# Reading a Charged Patch: A Nanobody Against a Deaminase-Domain Protein

The second-to-last residue of this target is an arginine, and it sets the theme of the site: a long, positively charged side chain on a strand, with both acidic and basic neighbours. The target is a CMP/dCMP-type deaminase domain-containing protein from Euryarchaeota archaeon. The binder is a nanobody, a single antibody domain that grips mainly through three loops, CDR1 to CDR3. Everything said here about binding, structures and outcomes alike, is computed, not measured, and whether any of these designs really binds is unknown.

Target sequence: MGKIERPSLESLIMDFTMSLTRRATCKRFQVGCVITSEDMTQIYGFGYNGTAKGLSHDDCRADQQGLCGCVHAEVNALIKVRANDPRKVVFVTAQPCVTCAKAIVNSGVSKVYYRATYRSDEGLDVVRKVGIDVERV

Starting nanobody: QVQLQESGGGLVQPGGSLRLSCAASGFTFSKYDMRWYRQAPGEEREFVAFISDDGSYTNYADSVKGRFTISRDNGKNTLYLQMNSLKPEDTAVYFCVAETKKGRRSWGQGTQVTVSS

Modelled complex:
């Protein structure tokens, strides 16, 4: 008789990941990323985009194409991971760029969840090409 | 089976407006992300707009941002594109696209939009 509908773990973790965007300091995009175990019961690390630790946010050049010096959320999350797990799950609030997609490929990731889309799927295509499962949530 | 039928295209003068509709059937509409694409003669299909399955997130091509509005009515299984301030460059066949969360796409037949004086 249970009428309780529980949200999926992936939707809950994506909601948390979306909340991280409120910490981003980039003027152009606000992105969050969370890295979990395969069963999504452990959070190995998280991040959001911003300038490198100890540098001024006033140096952001995001209003000039190609001059943004912010570290991407995916990189900030991945460098925090200490777990030696070859089947990690990535949650990112926007589809990764090609550079971040390659970092994900090299990091022992089995699944990528994302929310927001770009005009181009180039980053997702990199992830899919190597057999990593990709899903919007 | 995914069925998508676009309507509302036609001839309009520059600066005019059109509202496109896409009627969906044969699948659970509220579980699919939806997109509009367009294709001008001799060109590749171009992304226009995206809306998530629950309508909470939208995204637009830069060329239409501020002029076009994507929306959906999950109760009526219908996707919409409100096109304002139309330009000759907007002339194209417009396609409704249903997309699974894993990225599999199903395409409508398209509706012609012509912006000409």
């Amino acid at each position: 008789m249970g009428k309780i509908e529980r949200p999926s773990l992936e939707s809950l973790i994506m909601d948390f990941t979306m909340s991280l965007t409120r910490r981003a300091t980039c003027k152009r995009f606000q992105v969050g990323c969370v890295i979990t175990s395969e069963d999504m019961t452990q959070i190995y690390g998280f991040g959001y985009n911003g300038t490198a630790k100890g540098l001024s946010h006033d140096d952001c050049r995001a209003d000039q194409q190609g001059l943004c010096g912010c570290v991407h959320a995916e990189v900030n999350a991945l460098i925090k991971v200490r777990a030696n797990d070859p089947r990690k799950v990535v949650f990112v609030t926007a589809q990764p760029c090609v550079t971040c997609a390659k970092a994900i490929v090299n990091s022992g990731v089995s699944k990528v969840y994302y929310r927001a889309t770009y005009r181009s799927d180039e980053g997702l295509d990199v992830v899919r090409k190597v057999g990593i499962d990709v899903e919007r949530v | 089976q995914v069925q998508l039928q676009e309507s509302g295209g036609g001839l309009v003068q520059p600066g005019g407006s059109l509202r496109l509709s896409c009627a969906a059937s044969g699948f659970t509409f509220s579980k699919y992300d939806m997109r509009w694409y367009r294709q001008a003669p001799g060109e590749e299909r171009e992304f226009v707009a995206f809306i998530s399955d629950d309508g909470s997130y939208t995204n637009y091509a830069d060329s239409v941002k501020g002029r076009f509005t994507i929306s959906r009515d999950n109760g009526k299984n219908t996707l919409y594109l409100q096109m304002n301030s139309l330009k000759p460059e907007d002339t194209a066949v417009y396609f409704c696209v249903a997309e699974t969360k894993k990225g599999r796409r199903s395409w409508g037949q398209g509706t012609q939009v012509t912006v000409s004086s």

Numbering runs sequentially along each chain, so it differs from the usual antibody schemes. The arginine above is Arg136. In the starting model, the binder's Asp33 (CDR1) and Asp53 (CDR2) form salt bridges with it, and Phe50 (CDR2) packs against it. In CDR3, Lys102 pairs with the target's Asp133 and Glu135, and Arg105 with its Asp121. Each trial below is compared with the baseline, meaning the best design so far.

## The CDR2 tyrosine and the first CDR3 lysine

What happens if Tyr57, in CDR2, becomes a positively charged residue through p.Tyr57Arg? The replacement is expected to reduce affinity, so the baseline stays as it is. Tyr57 rests against the target's Ala116, and the model finds no settled position for the arginine. A likely reason is that a charged chain is a poor substitute for an aromatic ring against a small, nonpolar alanine.

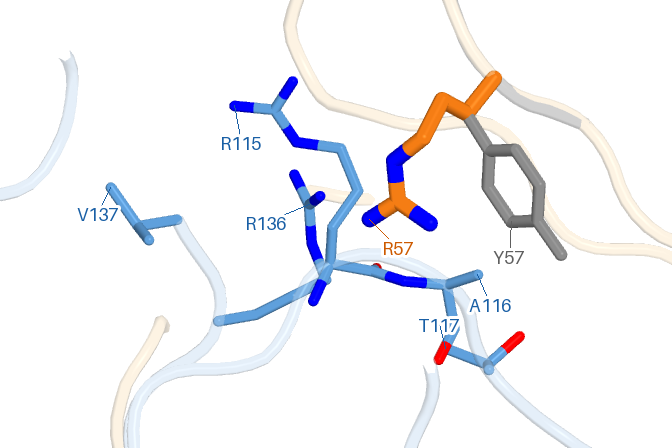
Close-up of p.Tyr57Arg laid onto the earlier design's pose, with the old side chain in gray, the new one in orange and target residues Arg115, Ala116, Thr117, Arg136 and Val137 in blue. The close-ups each come from a single predicted structure, whose polar contacts are dashed; only those that persist from model to model count as bonds in the text.

Can one positive residue stand in for another at the start of the CDR3 contact, with p.Lys101Arg? This is a poorer predicted binder, and the baseline is kept. Lys101 lies along the target's Glu135 and Arg136 and shares a backbone-to-backbone hydrogen bond with Arg136. The arginine has no reliable placement. Since the charge is unchanged, the bulkier side chain may be what fits less well.

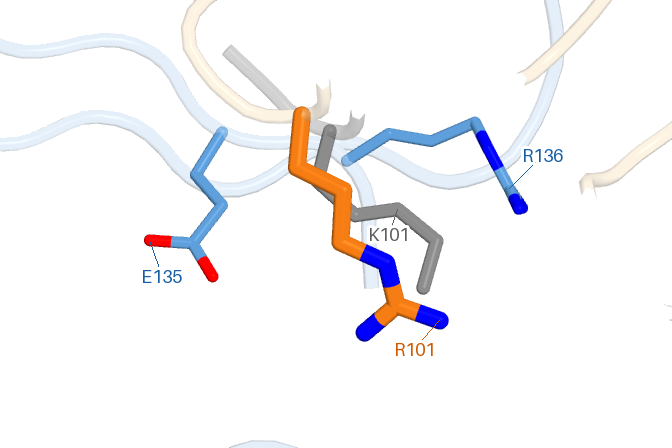
Close-up of p.Lys101Arg beside target residues Glu135 and Arg136.

What if both positions change together, as p.Tyr57His/p.Lys101Gln? Predicted binding is weaker, and neither replacement is carried forward. The contacts at stake are the same: Tyr57 on Ala116, and Lys101 along Glu135 and Arg136. Neither new side chain settles in the model. Glutamine gives up the positive charge near Glu135, which may contribute, but the trial cannot divide the loss between the two.

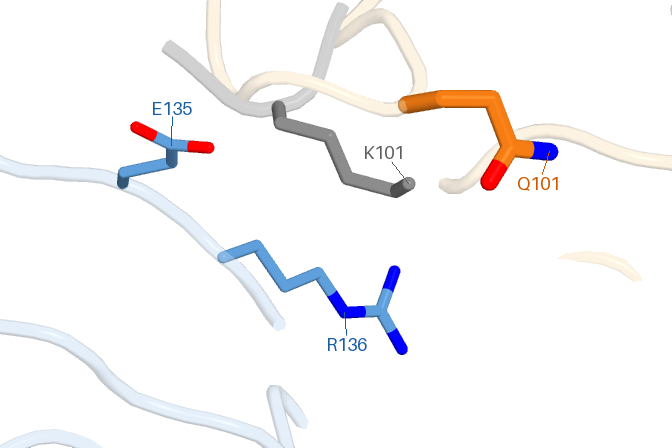
Close-up of p.Lys101Gln, with target residues Glu135 and Arg136.

## CDR3 beside Asp133 and Glu135

Does the neighbouring lysine accept the same swap, p.Lys102Arg? The predicted effect is negative, and the baseline remains. Lys102 forms salt bridges with the target's Asp133 and Glu135 while sitting near the like-charged Lys111. Arginine could in principle pair with the same acids, yet its position is uncertain in the model. The contacts don't explain the loss.

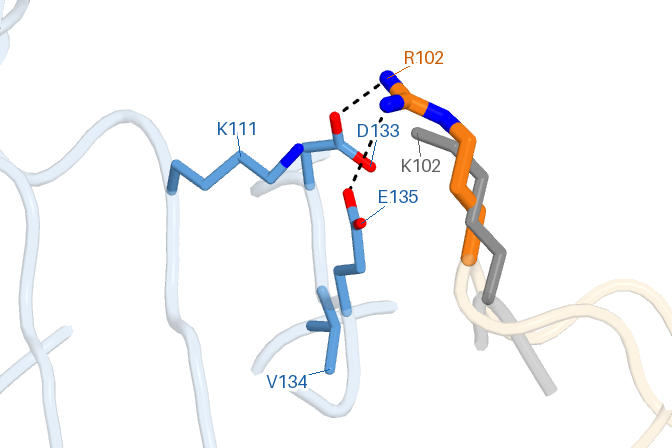
Close-up of p.Lys102Arg near target residues Lys111, Asp133, Val134 and Glu135.

## Around Thr117

What does p.Phe50Glu do, trading a large aromatic residue in CDR2 for an acidic one? It is predicted to be advantageous and becomes part of the baseline. Phe50 packed on the target's Thr117 and Arg136. Glu50 still touches Thr117 and now hydrogen-bonds to both its backbone and its side chain. Nearby, the binder's Arg35 also hydrogen-bonds to Thr117, and Phe47 shifts from Arg119 to Thr117. The salt bridges from Asp53 to Arg136 and from Asp62 to Arg119 disappear. On balance, a polar, acidic side chain probably suits this polar threonine better than a phenyl ring.

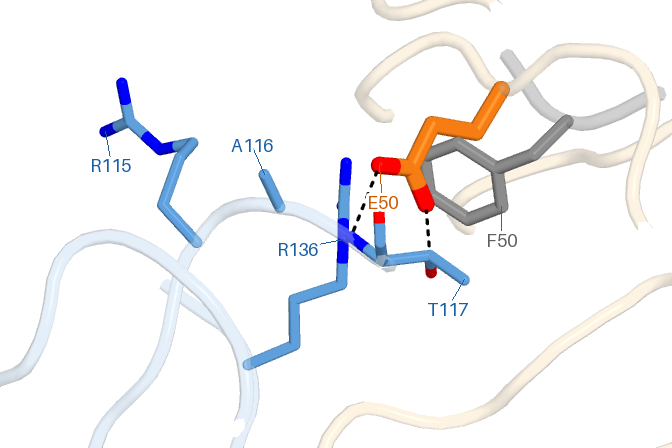
Close-up of p.Phe50Glu with target residues Arg115, Ala116, Thr117 and Arg136.

What if two charged residues, one in CDR1 and one in CDR3, both become small serines through p.Arg35Ser/p.Glu99Ser? The pair is a better predicted binder, and both replacements join the baseline. Arg35 had hydrogen-bonded to Thr117 but also sat close to the like-charged Arg136; Glu99 made only marginal contact with Tyr114. Neither serine holds a steady contact. Elsewhere, the backbone of Lys102 gains a hydrogen bond to the target's Arg128, while Arg105 comes near Arg136. Relief of the repulsion at Arg35 may help, though the two replacements were never tested apart.

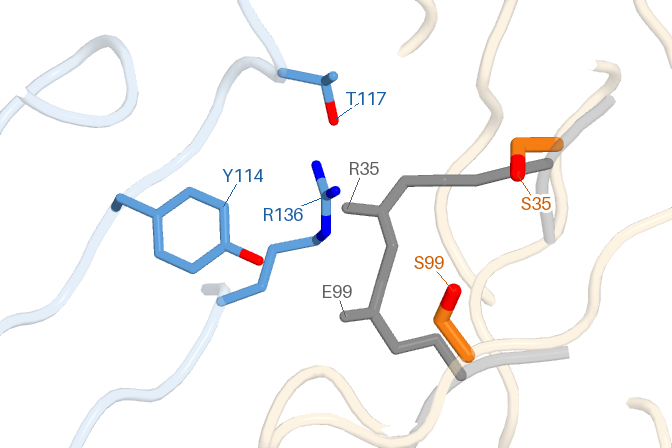
Close-up of p.Arg35Ser/p.Glu99Ser with target residues Tyr114, Thr117 and Arg136.

How does the outer part of CDR2 respond to p.Tyr57Thr/p.Asn59Phe? Predicted binding is much weaker, so the baseline is unchanged. Here Tyr57 packs on Arg115 and Ala116, and the side chain of Asn59 hydrogen-bonds to the backbone of Thr117. The model is unsure where either new residue goes. Threonine offers far less surface and phenylalanine cannot make a side-chain hydrogen bond, so either could plausibly be to blame.

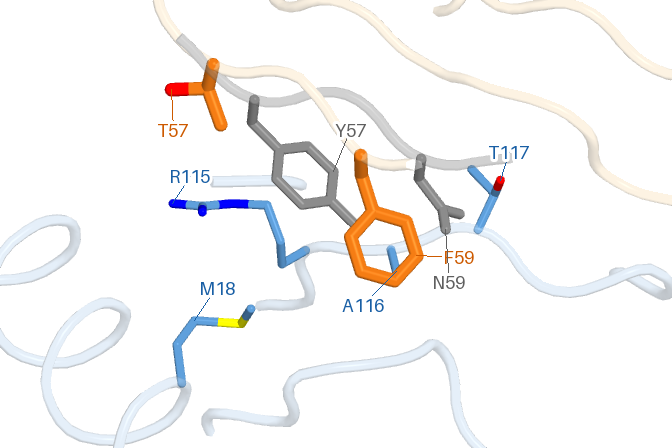
Close-up of p.Tyr57Thr/p.Asn59Phe with target residues Met18, Arg115, Ala116 and Thr117.

And if Asn59 changes alone, to an aromatic residue that does carry a polar group, p.Asn59Tyr? This too is expected to reduce affinity by a large margin, and asparagine stays. The hydrogen bond to the backbone of Thr117 is again at stake, and the tyrosine has no dependable position. Its polar group evidently doesn't rescue it in the prediction; the likeliest problem is size.

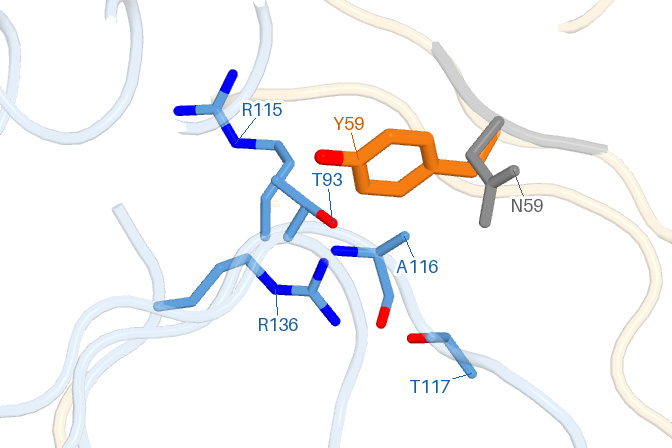
Close-up of p.Asn59Tyr laid onto the earlier design's pose, with target residues Thr93, Arg115, Ala116, Thr117 and Arg136.

## The CDR3 glycine

Can Gly103, which has no side chain and only grazes the target's Arg128, be put to work as an acid with p.Gly103Glu? It is a poorer predicted binder, and the glycine is retained. On paper the gains look good: Glu103 packs on and hydrogen-bonds to Tyr114, and forms a salt bridge with Arg136. But the backbone hydrogen bond from Lys102 to Arg128 is lost. That loss may matter, though the contacts alone don't settle why the balance is negative.

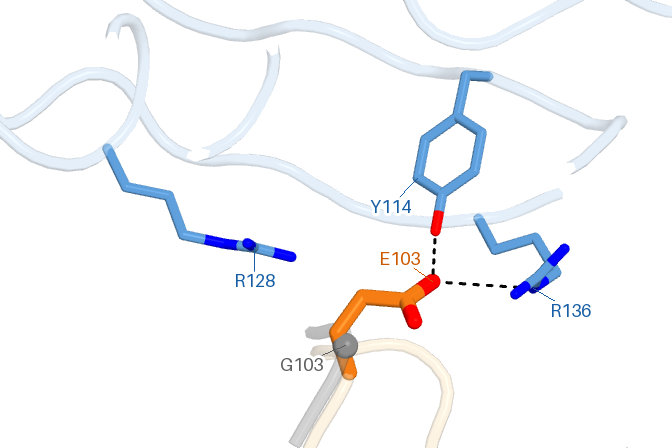
Close-up of p.Gly103Glu with target residues Tyr114, Arg128 and Arg136.

## CDR1 and CDR2 facing Arg115, Thr117 and Arg136

What if the two acids facing Arg136 lose their charge or reverse it, as p.Asp33Asn/p.Glu50Arg? The combination is predicted to be highly damaging, and the baseline holds. In the current model Asp33 and Glu50 both form salt bridges with Arg136, and Glu50 keeps its hydrogen bonds to Thr117. Neither new side chain is placed with confidence. Removing negative charge beside an arginine is the probable cause, but the shares of the two cannot be told apart.

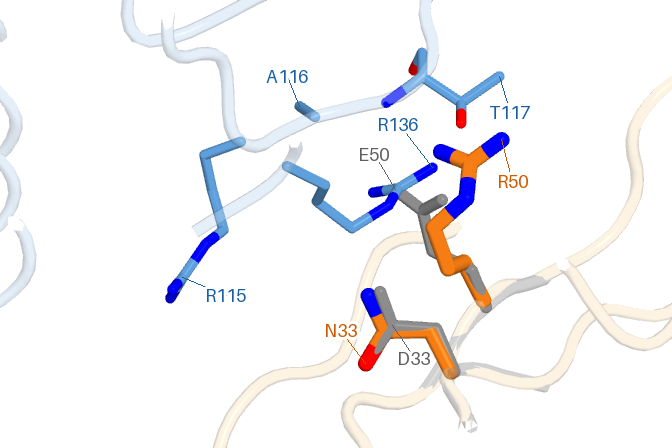
Close-up of p.Asp33Asn/p.Glu50Arg laid onto the earlier design's pose, with target residues Arg115, Ala116, Thr117 and Arg136.

Would a greasier CDR2 do, with p.Glu50Val/p.Tyr57Ile? Predicted binding is far weaker, and neither replacement is kept. Glu50 brings its hydrogen bonds to Thr117 and its salt bridge to Arg136; Tyr57 covers Arg115 and Ala116. Valine can make neither kind of polar contact, and isoleucine lacks the aromatic ring. Both remain unsettled in the model, and the pair leaves their separate effects open.

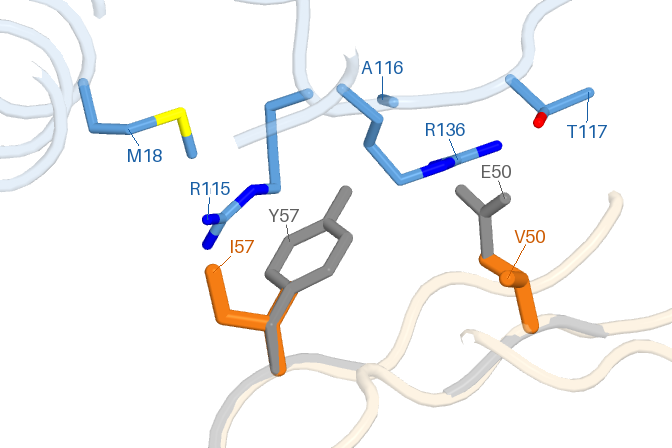
Close-up of p.Glu50Val/p.Tyr57Ile laid onto the earlier design's pose, with target residues Met18, Arg115, Ala116, Thr117 and Arg136.

Since Tyr57 lies against an arginine, might an acid serve there, as in p.Tyr57Asp? The predicted effect is strongly negative, and tyrosine stays. The aspartate finds no clear place near Arg115 and Ala116. Opposite charge apparently doesn't make up for the lost aromatic surface.

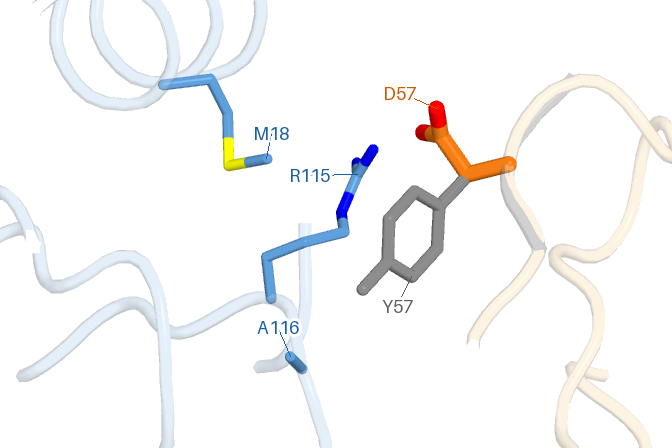
Close-up of p.Tyr57Asp laid onto the earlier design's pose, with target residues Met18, Arg115 and Ala116.

What does p.Tyr57Ile do by itself? It is expected to reduce affinity greatly, leaving the baseline as before. The packing on Arg115 and Ala116 is again in question, with no trustworthy position for the isoleucine. Being hydrophobic seems not to be enough; the ring itself probably counts.

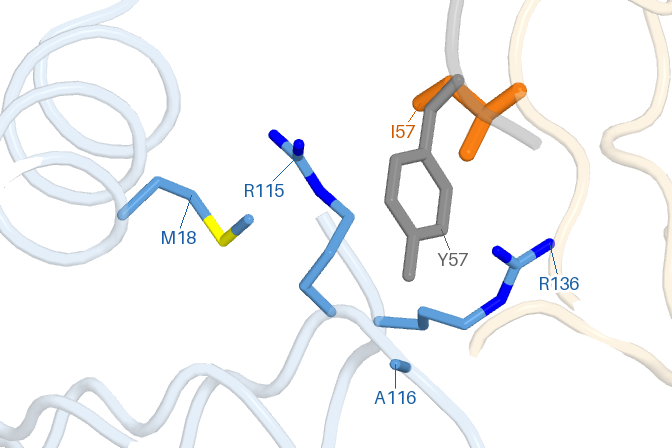
Close-up of p.Tyr57Ile with target residues Met18, Arg115, Ala116 and Arg136.

## The far side of CDR3, and back to CDR1

What follows from reversing a charge in CDR3 with p.Arg105Glu? It is a much poorer predicted binder, and arginine is kept. Arg105 forms a salt bridge with the target's Asp121, although it also sits near the like-charged Arg136. The glutamate is not placed reliably. Facing Asp121 with a second negative charge would be expected to repel.

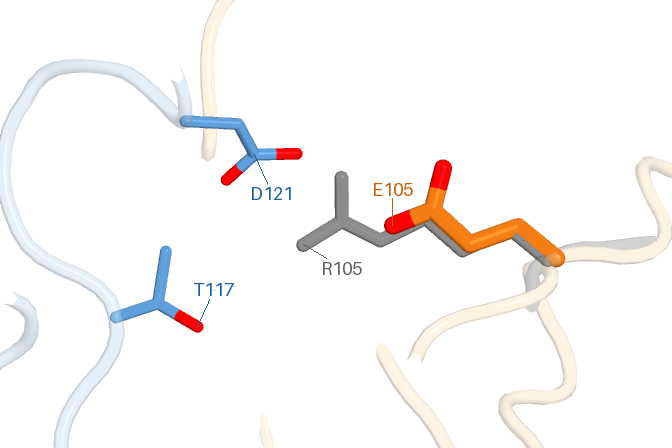
Close-up of p.Arg105Glu laid onto the earlier design's pose, with target residues Thr117 and Asp121.

What if Gly103 gains a small hydrophobic side chain instead, through p.Gly103Val? Predicted binding is far stronger, and valine enters the baseline. Where glycine merely grazed Arg128, Val103 packs on Tyr114 and Glu135, and its backbone hydrogen-bonds to Arg128. The Glu50 salt bridge with Arg136 is lost, as is the closeness of Arg105 to that same arginine. A compact nonpolar side chain against the tyrosine probably accounts for part of the gain.

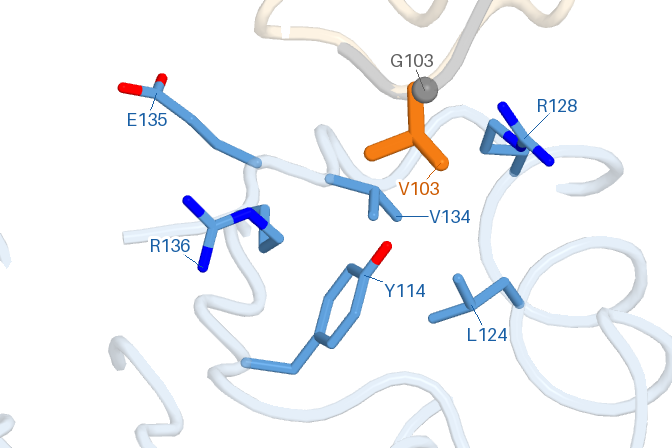
Close-up of p.Gly103Val with target residues Tyr114, Leu124, Arg128, Val134, Glu135 and Arg136.

Can CDR1 do without its acid, as p.Asp33Pro? The replacement is predicted to be severely damaging, and Asp33 stays. The aspartate's contact is its salt bridge with Arg136, which an uncharged proline cannot form. The model offers no firm position for the new residue.

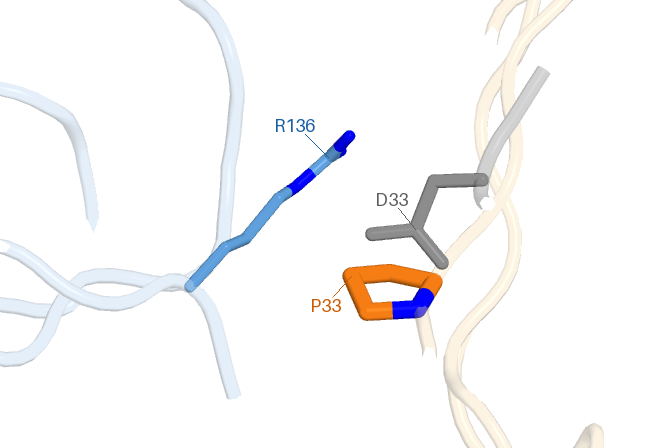
Close-up of p.Asp33Pro with target residue Arg136.

## What this target wants from a binder

The best design overall is the baseline left after that last trial. It carries p.Arg35Ser, p.Phe50Glu, p.Glu99Ser and p.Gly103Val, and is a far better predicted binder than the start, with moderate confidence in its modelled interface.

Final nanobody: QVQLQESGGGLVQPGGSLRLSCAASGFTFSKYDMSWYRQAPGEEREFVAEISDDGSYTNYADSVKGRFTISRDNGKNTLYLQMNSLKPEDTAVYFCVASTKKVRRSWGQGTQVTVSS

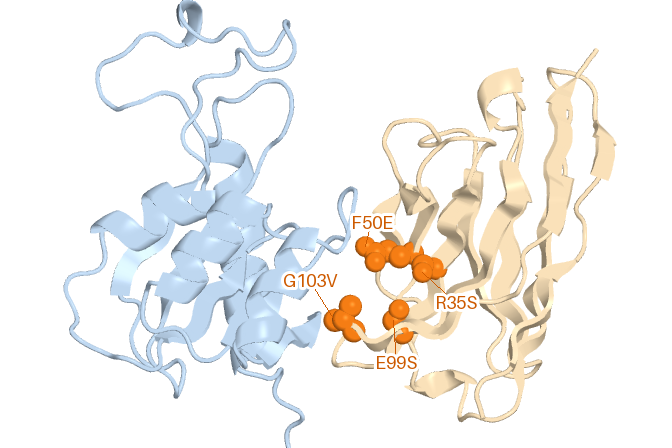
The whole final complex, with the target in pale blue, the binder in pale orange and the side chains that differ from the start as orange spheres.

The predictions favor matching charge residue by residue. For Arg136, they favor an acid at binder position 33: proline is strongly disfavored alone, and asparagine fared badly only alongside another replacement. At position 50, glutamate suits Thr117 better than phenylalanine does; arginine and valine also did badly, but only in pairs.

Position 57 favors tyrosine against Arg115 and its neighbours. Arginine, aspartate and isoleucine each lose out alone, while histidine and threonine were tried only in pairs. Position 59 favors asparagine, which reaches the backbone of Thr117, over a bulky aromatic.

In CDR3, lysine is favored at 101 and 102, near Glu135 and Asp133, and even arginine is a poorer predicted choice at either. Position 105 favors a positive residue for Asp121. Position 103 favors a small hydrophobic residue beside Tyr114, not an acid, even one that gains a salt bridge. Serines at 35 and 99 are favored as a pair, with their separate worth unknown. The broader caution is that a new contact in a model doesn't guarantee a better predicted binder: what the replacement costs nearby counts too.